Q: The target is an anti-sigma factor antagonist from a Planctomycetota bacterium, and the binder is a nanobody, a single antibody domain that usually binds through three loops, CDR1 to CDR3. Both chains are numbered sequentially from their first residue.
Target: MRKFELKTQIVQKTLCARLSSDVDSGNAVILRSELAKAIQNGPPVVLLDLADVRKMDSAGIAVLVEMHDRLKQEGRQMGLINTPETVRGLLELLGVFEIYADMETGLKATKKLQANWQRLHDPTKPVE
Starting design: EVQLVESGGGLVQAGGSLRLSCVASGIDIDLQIMAWYRQPPGNERDWVATIFFHIRKYADSVKGRFTVSRDNAKNTLYLQMNSLEPEDTATYYCWDYFDEIWGQGTLVTVSS

This is the structural model for those sequences.
């Protein structure tokens, strides 16, 4: 089992988070804790990079669904990038995630949501 | 050992209803991505429905007529099939995605 690692950075006011471990029952608790911390009070868009993820199970995916739903309820979005072929079919079967080919595509696709978020949450401008 | 046992199939007239059951052992279905598939006679196995926590997805051909659900206390997955059509005739299988386990199937025949 590879050691859990979540590497984060802000790119164009977007949280880009890369998973470099298997996402399974053995890591689900720490994944949940680290993702929850990373998204708390963070940017409106989160792009989760799955390039190094070789395996997922139901426990790991449940965490991703939870984070997706939390962000959505806040008017925010989670997108998945660099999805390996080994998990793509499953993620498409669930049909809940926005999936982009790579970071460039994800950033481009989410620009409108980010701009609208800035407008609605700008303390210097009236709401409505 | 993980086992899935489907039941509830049978002969029904068009417009009728059936409820299929899939009893699981060796796993907790509450924690799994579970699905129903069907195989019409002489055809490939087709996806019907998926359930995972609050997520329920359906093939377009059954949407509005079929409902997937579960009873965690009985460790049982259900497929409620309403307004059945002859095209729904198939052997129905439950599927545990990550364990890659199929049940033995239960035959549903819908007559005109």
């Amino acid at each position: 089992m590879r050691k859990f690692e979540l590497k984060t950075q802000i790119v164009q006011k977007t949280l880009c988070a890369r998973l470099s471990s298997d996402v399974d029952s053995g890591n689900a608790v720490i994944l949940r804790s680290e993702l929850a911390k990373a998204i708390q009070n963070g940017p409106p868009v989160v792009l989760l990079d799955l390039a190094d993820v070789r395996k997922m199970d139901s426990a790991g995916i449940a965490v991703l669904v939870e984070m997706h739903d939390r962000l959505k309820q806040e008017g925010r979005q989670m997108g998945l990038i660099n999805t390996p072929e080994t998990v793509r079919g499953l993620l498409e079967l669930l049909g809940v995630f926005e999936i982009y080919a790579d970071m460039e595509t994800g950033l481009k696709a989410t620009k409108k949501l980010q701009a609208n978020w800035q407008r609605l949450h700008d303390p210097t401008k009236p709401v409505e | 050992e993980v086992q899935l046992v489907e039941s509830g199939g049978g002969l029904v007239q068009a417009g009728g209803s059936l409820r299929l059951s899939c009893v699981a052992s060796g796993i907790d279905i509450d924690l799994q991505i579970m699905a129903w598939y069907r195989q019409p006679p002489g055809n490939e196995r087709d996806w019907v429905a998926t359930i995972f926590f609050h997520i329920r997805k359906y093939a377009d051909s059954v949407k509005g007529r079929f409902t997937v659900s579960r009873d965690n206390a009985k460790n049982t997955l259900y497929l409620q099939m309403n307004s059945l059509e002859p095209e729904d005739t198939a052997t129905y299988y439950c599927w545990d995605y990550f364990d890659e386990i199929w049940g033995q199937g239960t035959l549903v025949t819908v007559s005109s």
How does the starting design sit on the target?

A: No placement can be trusted: the modelling does not settle on one way for this nanobody to sit, so no starting contacts can be listed. Every structure and every binding outcome discussed here is computed; nothing has been measured in a laboratory. Each candidate is compared with the running best, which at first is the starting design.

Q: Take I to V at position 29, in the binder's CDR1. What does that mutation do?

A: The candidate is predicted to bind more tightly, and it becomes the running best. V29 has no steady contact with the target, and the old pose was too uncertain to show what I29 did. Valine is slightly smaller than isoleucine and equally nonpolar, so any benefit is probably indirect, but the contacts don't explain it.

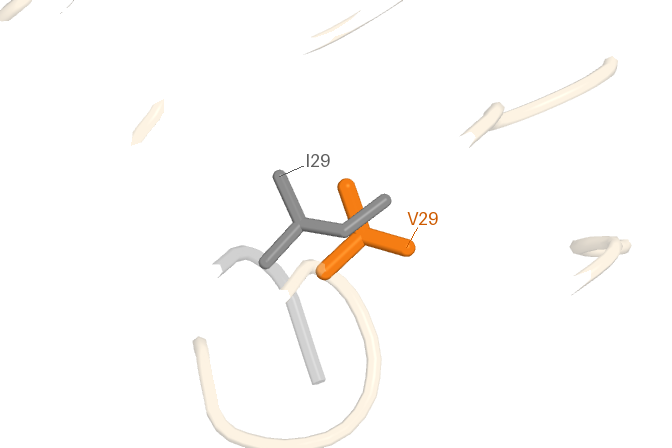
Close-up of I to V at position 29, old side chain gray and new one orange, with no target residue (blue in these close-ups) near enough to be drawn. Throughout, dashed lines are the polar contacts of just the one model drawn; some don't hold up in repeat predictions, and the text doesn't count them.

Q: Next is I to L at position 55, in CDR2. What did I55 touch, and how does leucine fare?

A: This candidate is predicted to bind more weakly, so I55 stays. In the running best, I55 lies against V65 and V96 of the target, a nonpolar side chain among nonpolar neighbours. With L55 the modelled placement is no longer reliable. Leucine has the same size and greasiness but branches differently, so side-chain shape may matter here.

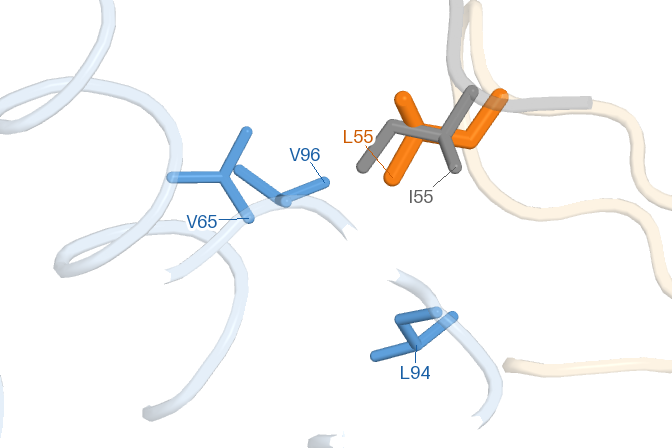
Close-up of I to L at position 55, with target residues V65, L94 and V96.

Q: In CDR3, what about F to Y at position 98?

A: The prediction is much weaker binding, and the running best is unchanged. F98 nestles among the target's M56, D57, S58, I61 and L90, a largely nonpolar setting. Tyrosine keeps the aromatic ring but adds a polar hydroxyl, which may be poorly accommodated there. No dependable pose remains to show where Y98 would go.

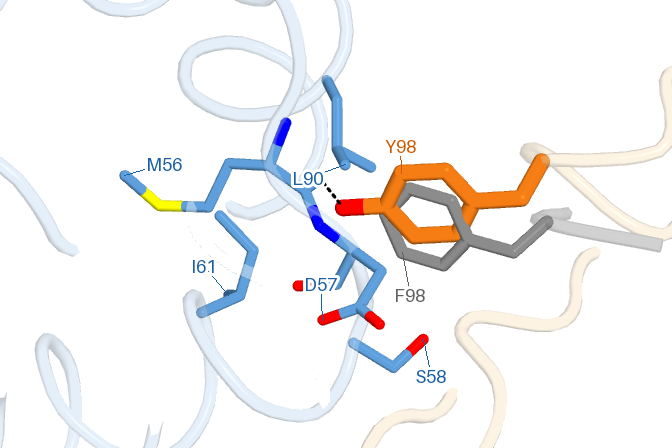
Close-up of F to Y at position 98, with target residues M56, D57, S58, I61 and L90.

Q: Back at position 55, what happens with I to K?

A: Binding is predicted to be weaker, and I55 is kept again. The isoleucine's partners, V65 and V96 on the target, are both nonpolar. Lysine brings a positive charge that neither can pair with, a likely reason for the loss. The candidate has no trustworthy pose, so any new contacts of K55 are unknown.

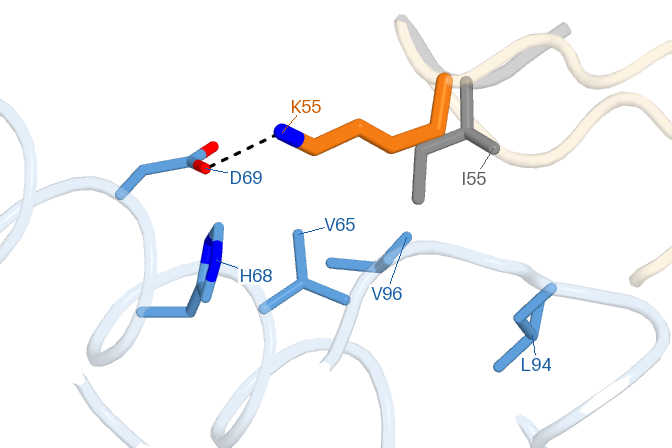
Close-up of I to K at position 55, with target residues V65, H68, D69, L94 and V96.

Q: And F to L at position 98?

A: The candidate is predicted to bind far more weakly, and F98 remains. Leucine is nonpolar, as phenylalanine is, but smaller and without the aromatic ring. It probably fills the space beside M56, D57, S58, I61 and L90 less well. Here too the modelling fails to settle on a placement.

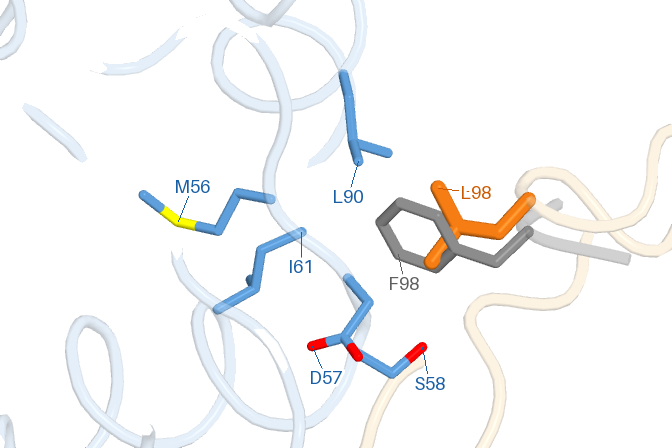
Close-up of F to L at position 98, with target residues M56, D57, S58, I61 and L90.

Q: Now K to N at position 57, near the end of CDR2. What changes?

A: The candidate is predicted to bind more tightly and becomes the running best. K57 made only slight contact with L93, L94 and G95 of the target. The N57 side chain hydrogen-bonds to the backbone of L93 and rests against L94, while the binder's I55 now reaches L94 as well. Asparagine is shorter and uncharged, which seems to suit this spot better than lysine's long, charged chain.

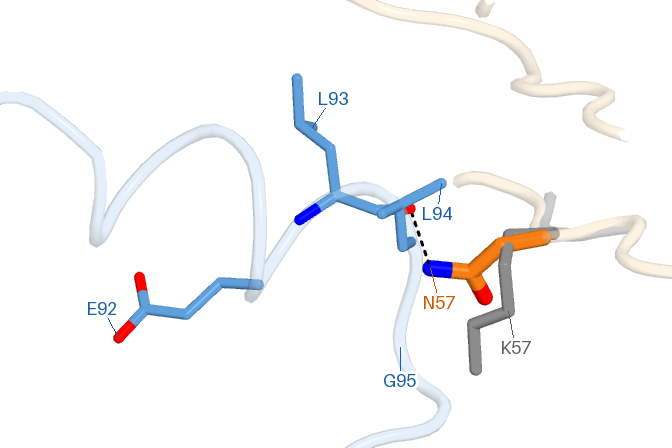
Close-up of K to N at position 57, with target residues E92, L93, L94 and G95.

Q: With N57 in place, consider I to S at position 33, in CDR1. How does it do?

A: It is predicted to bind more weakly, and I33 stays. In the running best, I33 touches the target's I61, L90 and L94, and its backbone hydrogen-bonds to S58. S33 keeps only the contact with L90. Elsewhere the binder's Y97 gains a side-chain hydrogen bond to the backbone of L90, but F98 loses its contact with I61. Serine is small and polar, probably a poor substitute among these nonpolar target residues.

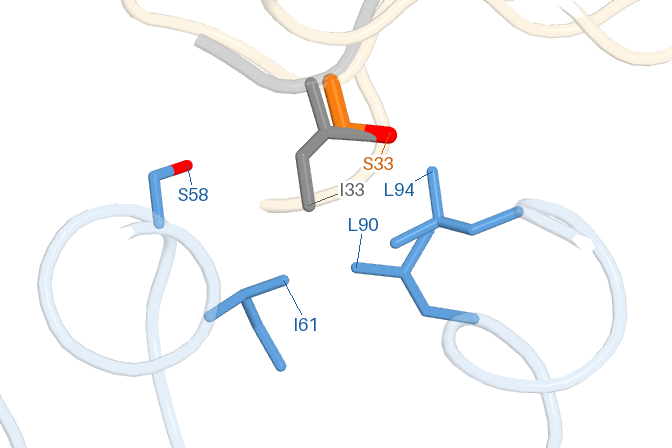
Close-up of I to S at position 33, with target residues S58, I61, L90 and L94.

Q: At the same position, what about I to V?

A: Tighter binding is predicted, and this candidate becomes the running best. V33 still meets L90 and L94 but gives up I61 and the backbone hydrogen bond to S58; F98 also loses I61. In return, the binder's T50 now touches L93 and hydrogen-bonds to its backbone. Valine stays nonpolar while taking up slightly less room, which may let the neighbouring residues sit better.

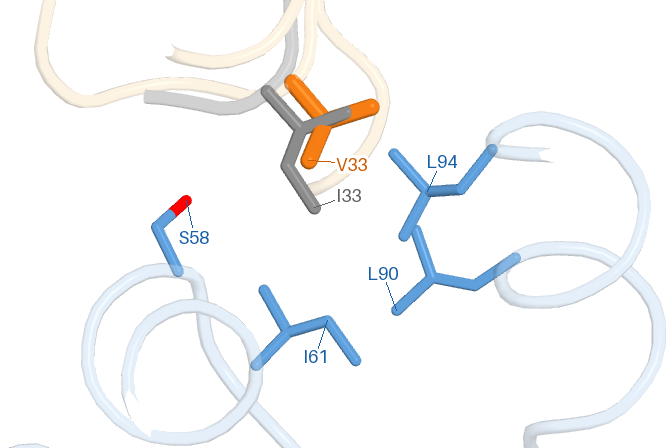
Close-up of I to V at position 33, with target residues S58, I61, L90 and L94.

Q: Returning to position 57, what does N to D do?

A: Predicted binding becomes much weaker, so N57 is kept. Its side chain had been hydrogen-bonding to the backbone of L93 and touching L94. Aspartate is almost the same size but negatively charged, so charge is the likeliest culprit, perhaps made worse by the target's acidic E92 nearby. The candidate's pose is too uncertain to show which contacts survive.

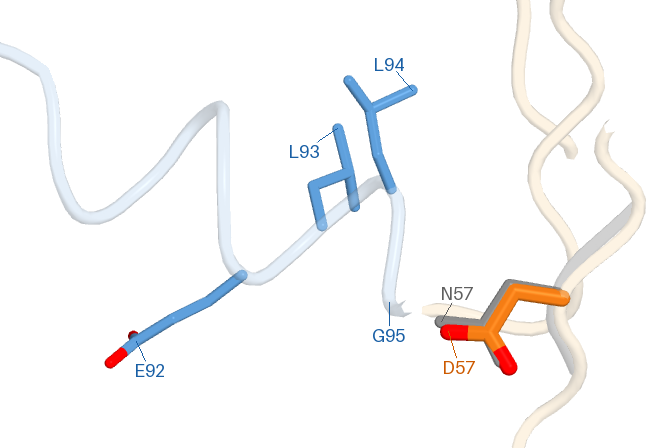
Close-up of N to D at position 57, with target residues E92, L93, L94 and G95.

Q: And F to N at position 52, in the middle of CDR2?

A: This one is predicted to bind far more weakly, leaving the running best as it was. F52 covers a broad patch of the target: S58, I61, A62, V65 and L94. Asparagine is smaller and polar, so it probably cannot replace that nonpolar coverage. The modelling gives no reliable placement for the candidate.

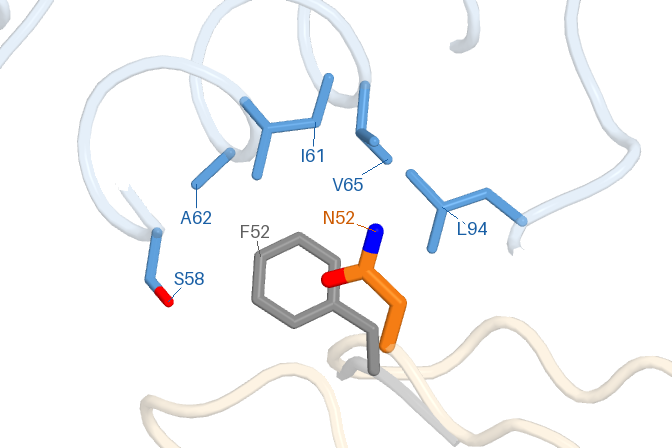
Close-up of F to N at position 52, with the candidate laid onto the earlier design's pose beside target residues S58, I61, A62, V65 and L94.

Q: Position 33 now holds valine. What if it goes from V to F?

A: The candidate is predicted to bind more weakly, and V33 stays. F33 touches L90 and L94 as valine did, and adds L93; F98 also regains I61. Against that, the binder's Q32 loses its hydrogen bond to S58. More contacts do not bring stronger predicted binding here, perhaps because the bulky ring strains its surroundings.

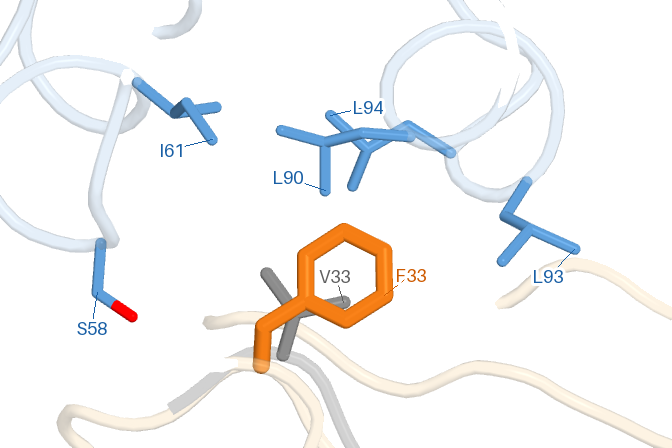
Close-up of V to F at position 33, with target residues S58, I61, L90, L93 and L94.

Q: That raises Q32 itself. What does Q to S at position 32 do?

A: There is next to no change in predicted binding, and the running best keeps Q32. The glutamine hydrogen-bonds to the target's S58, whereas the shorter S32 makes no lasting contact. That bond therefore seems to contribute little, and its loss alone is unlikely to explain the weaker result with F33.

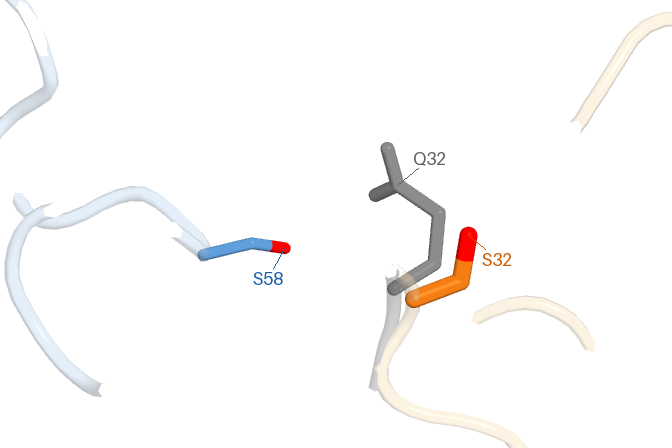
Close-up of Q to S at position 32, with target residue S58.

Q: F to L at position 98 was tried before N57 and V33 were in place. What does it do in the current running best?

A: It is again predicted to bind more weakly, though the drop is less severe than before, and F98 stays. This time there is a pose to inspect. F98 touches M56, D57, S58 and L90, while L98 keeps only D57 and S58. The smaller side chain, lacking a ring, probably covers too little of the target.

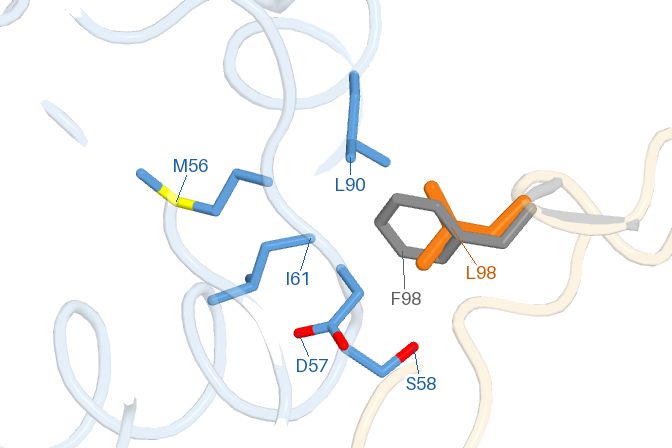
Close-up of F to L at position 98 in the later running best, with target residues M56, D57, S58, I61 and L90.

Q: At position 52, what about F to W?

A: Weaker binding is predicted, and F52 is retained. W52 keeps all of phenylalanine's contacts, with S58, I61, A62, V65 and L94, and adds a hydrogen bond to S58. The losses are elsewhere on the binder: Q32 lets go of S58, F53 of A62, and H54 drops its hydrogen bond to D69. Tryptophan's extra bulk may push these neighbours out of place.

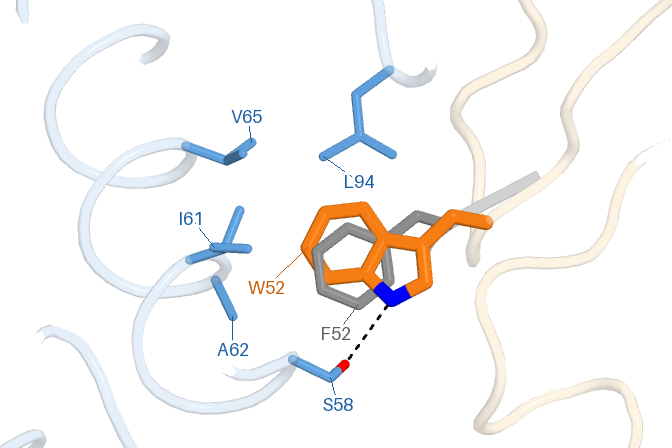
Close-up of F to W at position 52, with target residues S58, I61, A62, V65 and L94.

Q: And F to T at position 98?

A: The candidate is predicted to bind more weakly, so F98 remains. T98 swaps the contacts with M56, D57, S58 and L90 for a single hydrogen bond to S58. V33's backbone also bonds to S58, and Y97's side chain to the backbone of M56, but T50 loses both its contacts with L93 and Y97 no longer touches L93. A small, polar threonine probably cannot make up for the lost nonpolar surface.

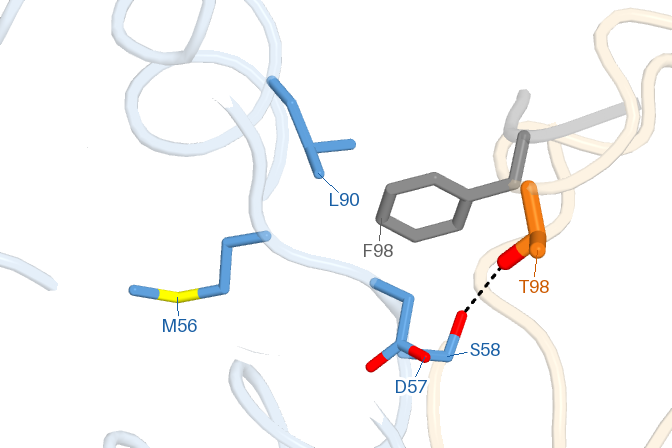
Close-up of F to T at position 98, with target residues M56, D57, S58 and L90.

Q: Consider F to L at position 53, in CDR2. What does it do?

A: The candidate is predicted to bind more tightly and becomes the running best. F53 touched the target's A62, and L53 touches the same residue, so the contacts don't explain the gain. Leucine is smaller and still nonpolar, which may simply be enough beside a small alanine.

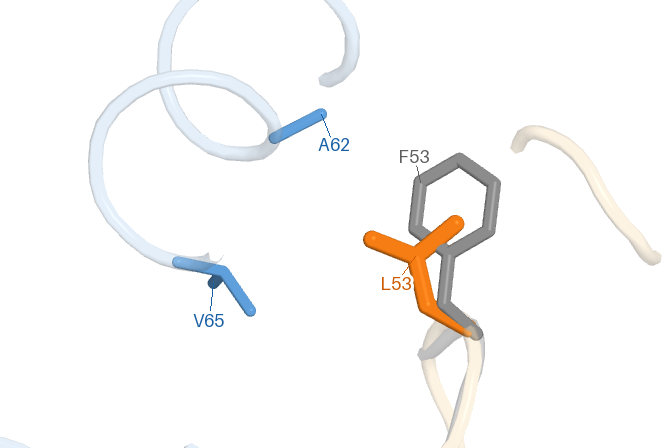
Close-up of F to L at position 53, with target residues A62 and V65.

Q: Which design is best overall, and how does it compare with the start?

A: It is the candidate with V29, V33, L53 and N57, predicted to bind far more tightly than the starting design. Its modelled interface carries moderate confidence, not certainty.
Final design: EVQLVESGGGLVQAGGSLRLSCVASGIDVDLQVMAWYRQPPGNERDWVATIFLHIRNYADSVKGRFTVSRDNAKNTLYLQMNSLEPEDTATYYCWDYFDEIWGQGTLVTVSS

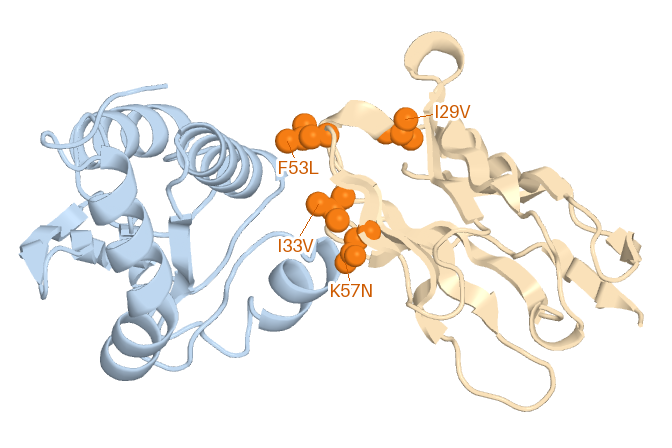
The whole final complex, target pale blue and binder pale orange, with the side chains that differ from the start as orange spheres.

Q: So what does this target want from a binder?

A: The predictions favor a mostly nonpolar surface with a few well-placed polar groups. The target offers I61, A62, V65, L90, L93, L94 and V96, with S58 and D69 among them as polar partners.

Two binder positions call for phenylalanine. At 98, tyrosine, leucine and threonine are all predicted to be worse, so both the ring and its nonpolar character seem to matter. At 52, asparagine and tryptophan both lose, which points to an aromatic side chain of moderate size.

Position 55 favors isoleucine over leucine or lysine. Position 33 favors valine over isoleucine, serine or phenylalanine: nonpolar, but not bulky. At 53, leucine beats phenylalanine, though that rests on one comparison with no clear cause in the contacts. The gain from V29 is just as unexplained.

Position 57 wants a short, neutral, polar side chain: asparagine is preferred to lysine and strongly preferred to aspartate. Position 32 looks tolerant, since serine does about as well as glutamine.

In the final model, W47, T50 and Y97 also meet L93, and H54 hydrogen-bonds to D69, but none of these four was varied, so their importance is untested.

What to avoid is charge at 55 or 57, small polar side chains at 33, 52 or 98, and extra bulk at 33 or 52. Nor should contacts simply be counted: F33 and W52 each gain one of their own, yet both are predicted to bind more weakly.